# Designing a minibinder against a UPF0033 domain

The target is a UPF0033 domain-containing protein from a Poribacteria bacterium, and the sequence used may be just one domain of it. The binder is a 65-residue minibinder.

Target sequence: MRIKQEEEEESRRKTRRSRPARKPKVVKETKPVEEIVDSLDLKGVACPFNYVQAKVRLETMDIGQLLEVTIDDGEPIENVPKSLTNDGHEIVDTKKVGKHYRLTVRKGE

Starting binder: SPEAFLRQLRRPMKMLVRELERRGLFKSERARRRLKRSLAGILREEAPGVSGAAARRIVAELFAN

Predicted starting complex, target first:
């Protein structure tokens, strides 16, 4: 059965061609991940310890995941978003909740 | 002073590391090393004048029992 054998060998030689590089061609324009994976309550936490806690939690997350962070008015809302942005994360939402602010932070590179 | 700042930071940081460990948020040695490097970087940014070696020593202390 030479024909069958040749087809089987050709099948085997068509190794799993390295997966088509999924990312290089098809551009997924949508956001990669929109899941909030945790919520940090940093009310009453002074700078820079509020920023440090948010930064450390973000290091344990995957790129594109979201972290919710609640911080005080005043120095925290002035400084924490800037510091996280400087680190390469994105502040995708900021809501005032009573006397506090709730940030939604996307883990960046 | 940088030394006073670092003294104030050690307890909050150790408690944070314990909490992240309790929650299983860095289980592998690779994840642990990455977190340590990130913490050392934070210390140098927040305490200008701290050497890389000093920052790494402080971080090692935070992970010690």
């Amino acid at each position: 059965m030479r024909i069958k054998q040749e087809e089987e060998e050709e099948s085997r030689r068509k190794t799993r061609r390295s997966r088509p590089a999924r990312k290089p061609k098809v551009v997924k324009e949508t956001k990669p991940v929109e899941e909030i994976v945790d919520s940090l309550d940093l009310k009453g936490v002074a700078c820079p310890f509020n920023y440090v806690q948010a930064k450390v939690r973000l290091e344990t997350m995957d790129i594109g995941q979201l972290l919710e962070v609640t911080i005080d008015d005043g120095e925290p809302i002035e400084n924490v978003p800037k510091s996280l942005t400087n680190d390469g994360h994105e502040i995708v939402d900021t809501k005032k909740v009573g006397k506090h602010y709730r940030l939604t932070v996307r883990k960046g590179e | 002073s940088p030394e006073a700042f670092l003294r104030q930071l050690r307890r909050p940081m150790k408690m944070l590391v314990r909490e992240l460990e309790r929650r299983g948020l860095f289980k592998s040695e690779r994840a642990r090393r990455r977190l340590k490097r990130s913490l050392a970087g934070i210390l140098r940014e927040e305490a200008p004048g701290v050497s890389g070696a000093a920052a790494r020593r402080i971080v090692a202390e935070l992970f010690a029992n």

The site is mostly helical. It runs from the target's nonpolar P48, F49, V52 and V56 to its polar R57, E59 and T60, with D38 on a nearby strand. Two binder helices and the loop between them face this surface.

All structures and outcomes here are computed by prediction, not measured. Each candidate adds a binder mutation to the parent sequence, the best design up to that point.

## S38H

Is S38H predicted to outperform the parent sequence?

Result: No, it underperforms. The binder's S38, in helix 2, rests against target E59. With histidine, the model cannot place the binder reliably, perhaps because the ring needs more room than serine.

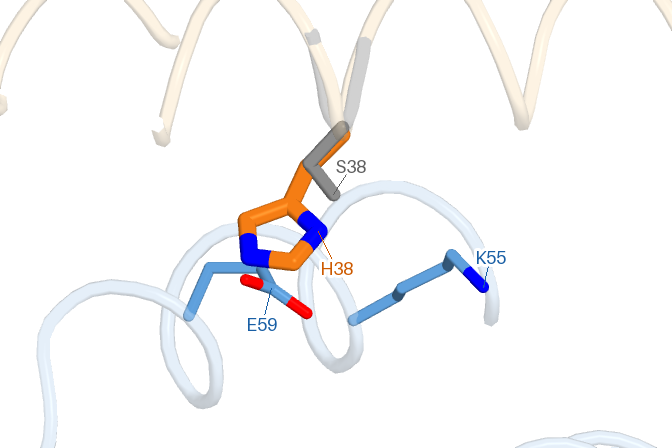
S38H overlaid on the parent's pose near target K55 and E59, with the old side chain gray, the new one orange and target residues blue. Only one of the repeated predictions is pictured each time, with dashes for its possible hydrogen bonds; the text follows the consensus of the predictions, so the two can differ.

## L25W

Does predicted binding drop with L25W?

Result: Yes, it drops. Binder L25 lies in the loop, against target R57 and T60. Tryptophan leaves the binding mode uncertain. It is also hydrophobic, so its bulk is the likelier problem.

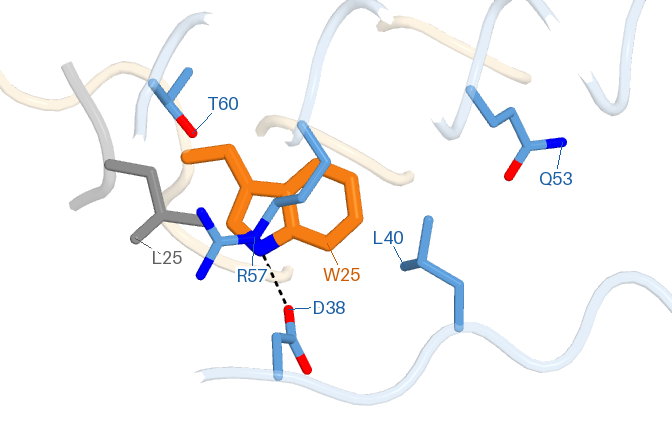
L25W with target D38, L40, Q53, R57 and T60.

## R23K

What is the predicted outcome of R23K?

Result: No meaningful shift. In helix 1, binder R23 forms a salt bridge with target D38 but sits near the like-charged target R57. Lysine keeps the bridge and avoids that close approach, without a clear benefit. The parent retains arginine.

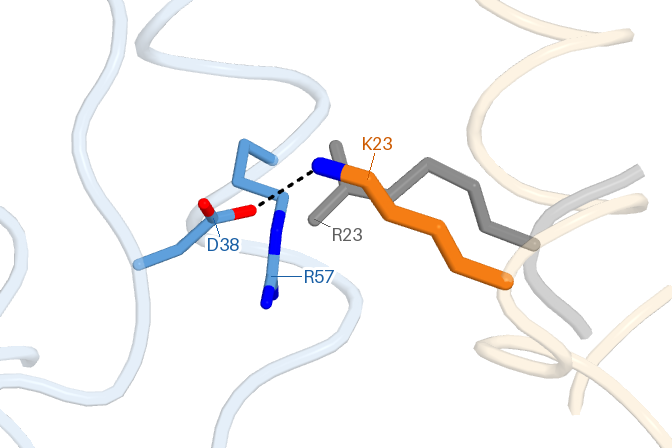
R23K with target D38 and R57.

## R34Y

Should R34Y bind better than the parent, according to the model?

Result: No, it does worse. Binder R34, in helix 2, makes a salt bridge with target E59 while lying near target K107. Tyrosine gives no dependable pose, suggesting that the lost attraction matters more than any relief from repulsion.

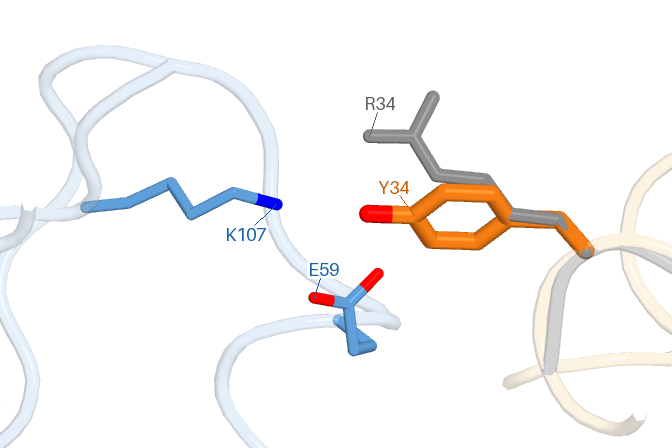
R34Y overlaid on the parent's pose near target E59 and K107.

## Q8I

Does Q8I weaken predicted binding?

Result: Yes, it falls. Binder Q8, in helix 1, only grazes target F49. Isoleucine might seem a natural partner for that ring, yet the complex becomes uncertain. So light a contact does little to explain the loss.

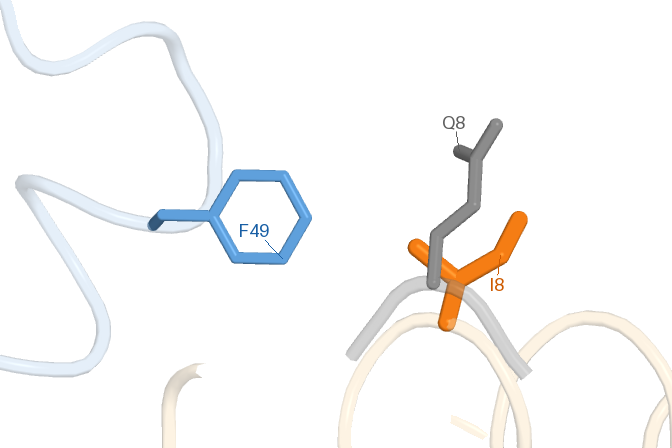
Q8I with target F49.

## Q8H

How does Q8H affect predicted binding?

Result: A reduction. Histidine offers a polar ring where glutamine brushes target F49, but again no reliable arrangement emerges. Keeping this position polar is evidently not enough.

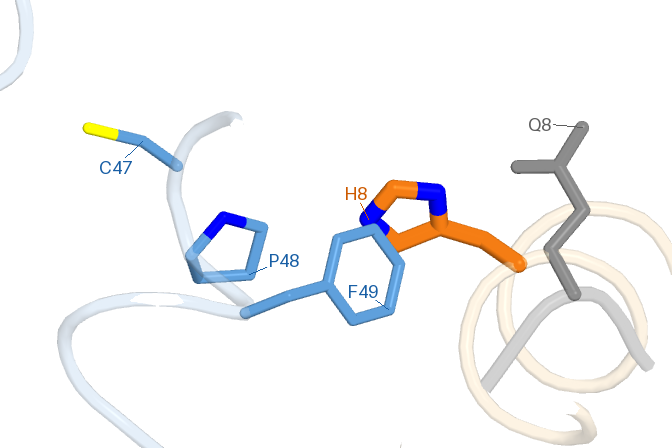
Q8H overlaid on the parent's pose near target C47, P48 and F49.

## M13L

Is M13L expected to beat the parent sequence?

Result: Yes, it outperforms it. Both methionine and leucine at this helix 1 position pack against target V52, and binder L9 now reaches V52 too. The less flexible leucine may help the helix settle onto this nonpolar patch. M13L joins the parent sequence.

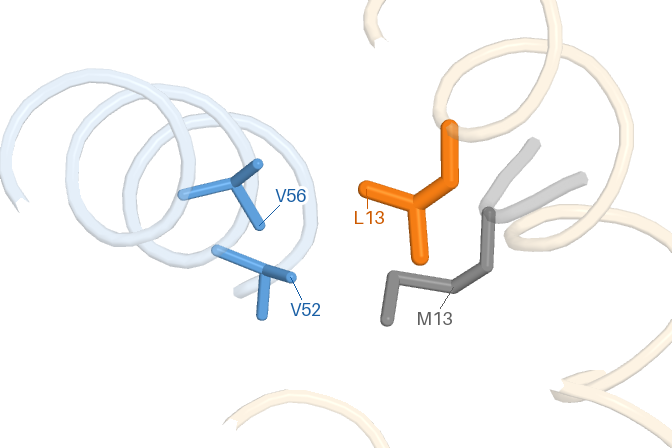
M13L with target V52 and V56.

## R23Y

Does modelled binding decline with R23Y?

Result: Yes, sharply. Tyrosine cannot form the salt bridge with target D38, and the binder has no convincing placement. Since lysine is tolerated here, positive charge appears to be what counts.

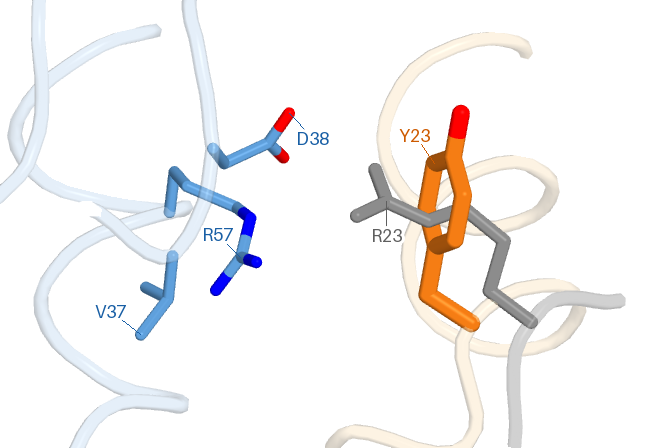
R23Y overlaid on the parent's pose near target V37, D38 and R57.

## L35D

What does L35D do to predicted binding?

Result: A large reduction. Binder L35, in helix 2, leans on target E59. With aspartate, the model finds no trustworthy pose, plausibly because two negative charges would meet.

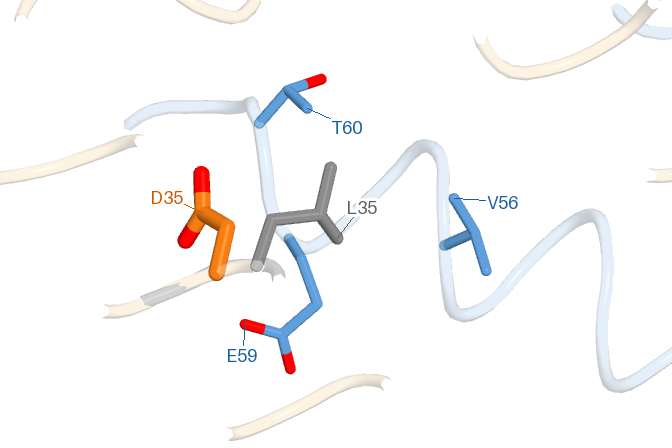
L35D overlaid on the parent's pose near target V56, E59 and T60.

## I42Y

Is I42Y predicted to surpass the parent?

Result: No, performance is on par. Binder I42, in helix 2, packs against target V52 and K55, and tyrosine extends this to Y51. Elsewhere, binder L25 picks up target R57 while binder F5 loses target F49. These changes may cancel, and isoleucine stays.

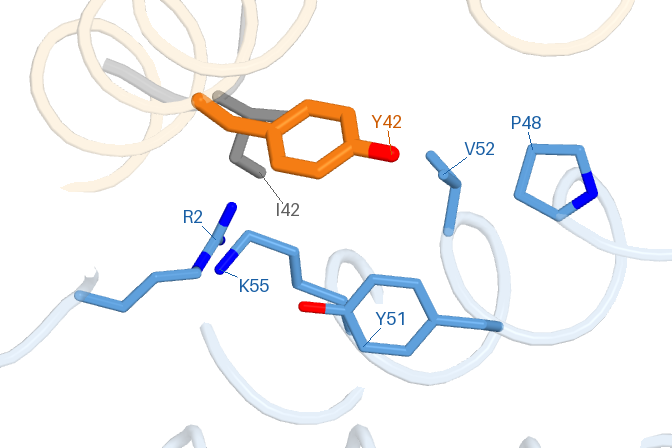
I42Y with target R2, P48, Y51, V52 and K55, the old binder overlaid on the new pose.

## L35E

Does predicted binding suffer with L35E?

Result: Yes, heavily. Glutamate is longer than aspartate, but it too leaves the binder without a settled position. Both results point to repulsion from target E59, or to the cost of burying a charge where leucine sat.

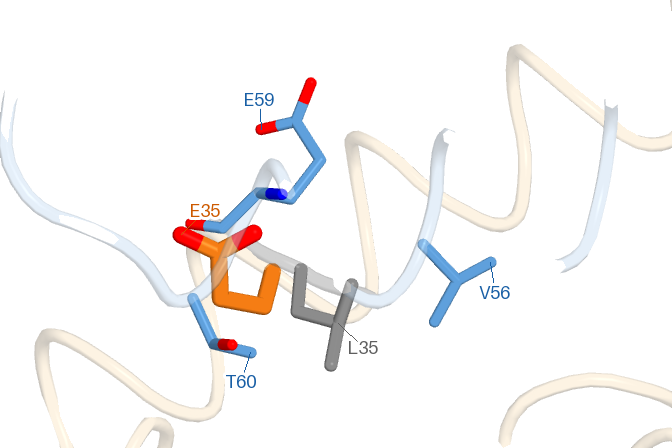
L35E overlaid on the parent's pose near target V56, E59 and T60.

## L20H

What outcome is computed for L20H?

Result: An improvement. In the current parent, binder L20 in helix 1 touches target R57, whereas histidine contacts both V56 and R57. Its flat, polar ring may suit this border between nonpolar and charged surface.

Other contacts shift too. Binder P12 and L13 gain target F49, and binder L25 gains target R57. Binder F5 and Q8 lose F49, and F5 also leaves target P48. The benefit may therefore reflect a wider adjustment. L20H is carried forward.

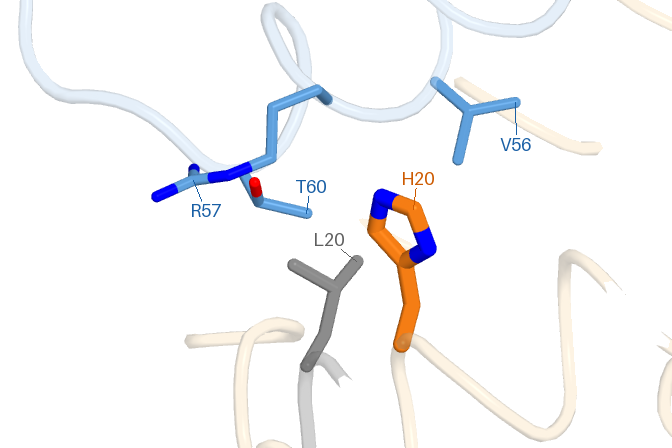
L20H with target V56, R57 and T60.

## L25N

Is L25N expected to outdo the parent sequence?

Result: No, it does far worse. Leucine in the loop covers target R57 and T60, while asparagine merely skims R57. Binder L35 also loses target E59. Together with the tryptophan result, this suggests the position needs a medium-sized hydrophobic side chain.

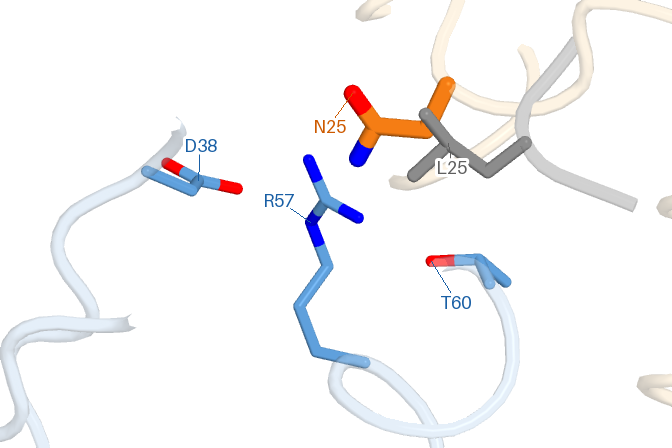
L25N with target D38, R57 and T60.

## P12F

Does P12F lower predicted binding?

Result: No, it climbs substantially. Binder P12, in helix 1, touches only target F49, while phenylalanine spans F49, V52 and Q53. The ring probably fills space along the target helix, and removing proline may also steady the binder's own helix.

Binder F5 and Q8 regain target F49 and binder H20 reaches target T60, although binder L13 loses F49 and L25 loses T60. P12F enters the parent sequence.

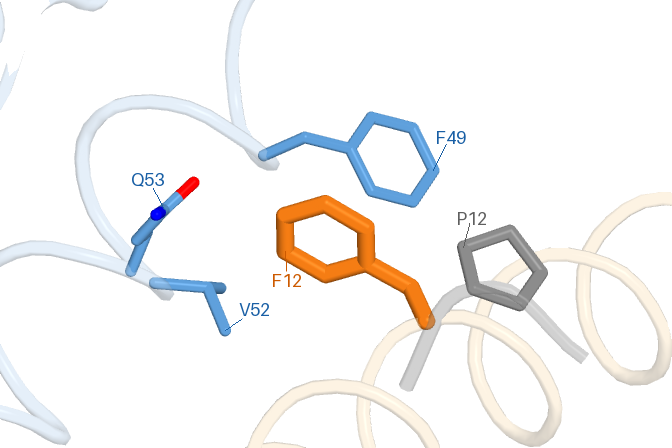
P12F with target F49, V52 and Q53.

## F5I

How does F5I fare in the prediction?

Result: A reduction. Near the start of helix 1, binder F5 lies against target P48 and F49. Isoleucine makes no lasting contact with the target, so the ring's reach and flat face seem to matter beyond hydrophobicity alone.

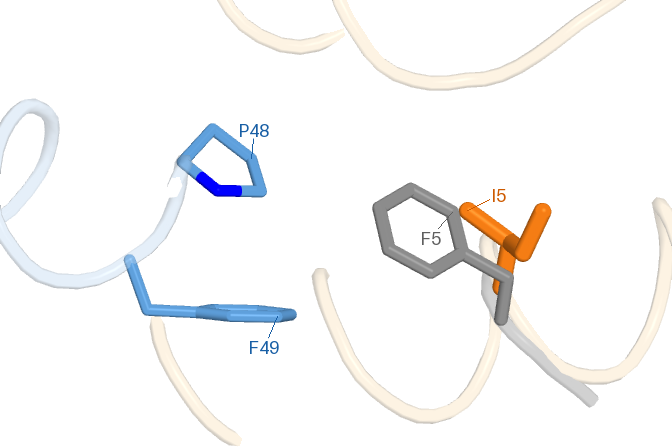
F5I with target P48 and F49.

## L35A

Is L35A modelled to bind better than the parent?

Result: No, it is about level. Binder L35 now packs against target V56 and E59, and alanine keeps only a faint touch on E59. That packing seems dispensable, so charge better explains the earlier aspartate and glutamate losses, though those arose in a different parent. Leucine stays.

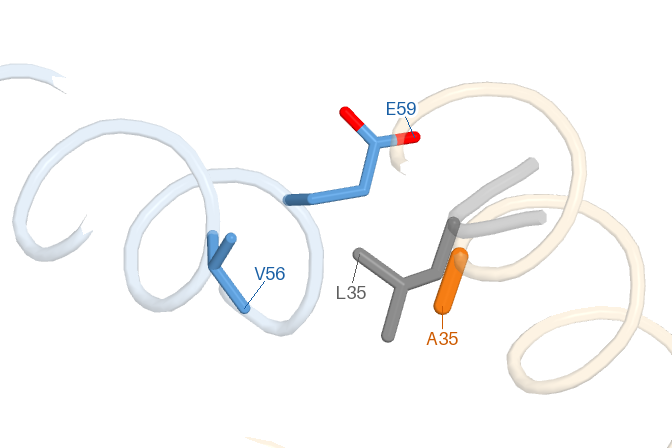
L35A with target V56 and E59.

## Q8F

Does predicted binding fall with Q8F?

Result: Yes, it drops. Glutamine in helix 1 now packs against target F49, and phenylalanine does the same, so the contacts do not explain the difference. The parent keeps Q8.

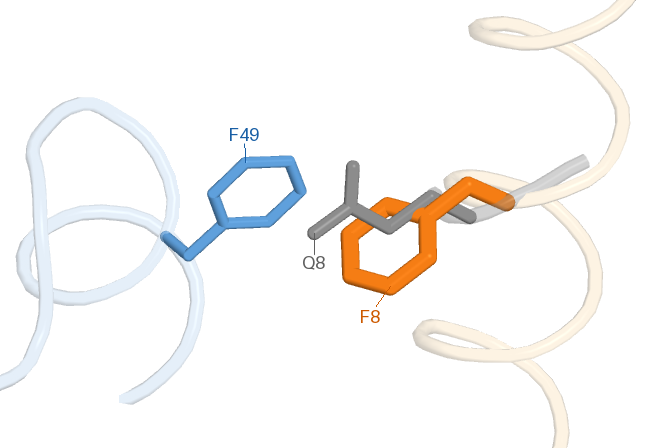
Q8F with target F49.

## What this target wants from a binder

The best design is M13L+L20H+P12F. It has a confidently modelled interface and is predicted to bind far better than the starting binder.

Final binder: SPEAFLRQLRRFLKMLVREHERRGLFKSERARRRLKRSLAGILREEAPGVSGAAARRIVAELFAN

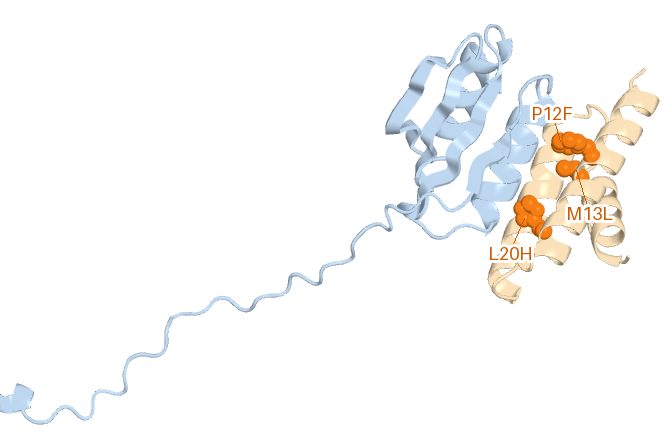
The final complex, with the target pale blue, the binder pale orange and side chains that differ from the start as orange spheres.

The predictions favor aromatic cover for the target's nonpolar patch, with binder F5 on P48 and F49 and binder F12 across F49, V52 and Q53. Alongside these, they prefer leucine to methionine at binder position 13, and glutamine to isoleucine, histidine or phenylalanine at position 8. Binder position 42, over target V52 and K55, accepts isoleucine or tyrosine. Binder L16, F26 and E46 also make contacts but are untested.

Toward the polar end, the predictions favor binder H20 against target R57 and T60, and a medium-sized hydrophobic L25 beside R57. They also favor positive charge facing the target's acids: arginine or lysine at binder position 23 for D38, and arginine at 34 for E59.

The changes to avoid, by these predictions, are replacing either positive charge with tyrosine, making binder position 35 acidic, enlarging binder S38 to histidine, trading F5 for isoleucine, and putting tryptophan or asparagine at position 25.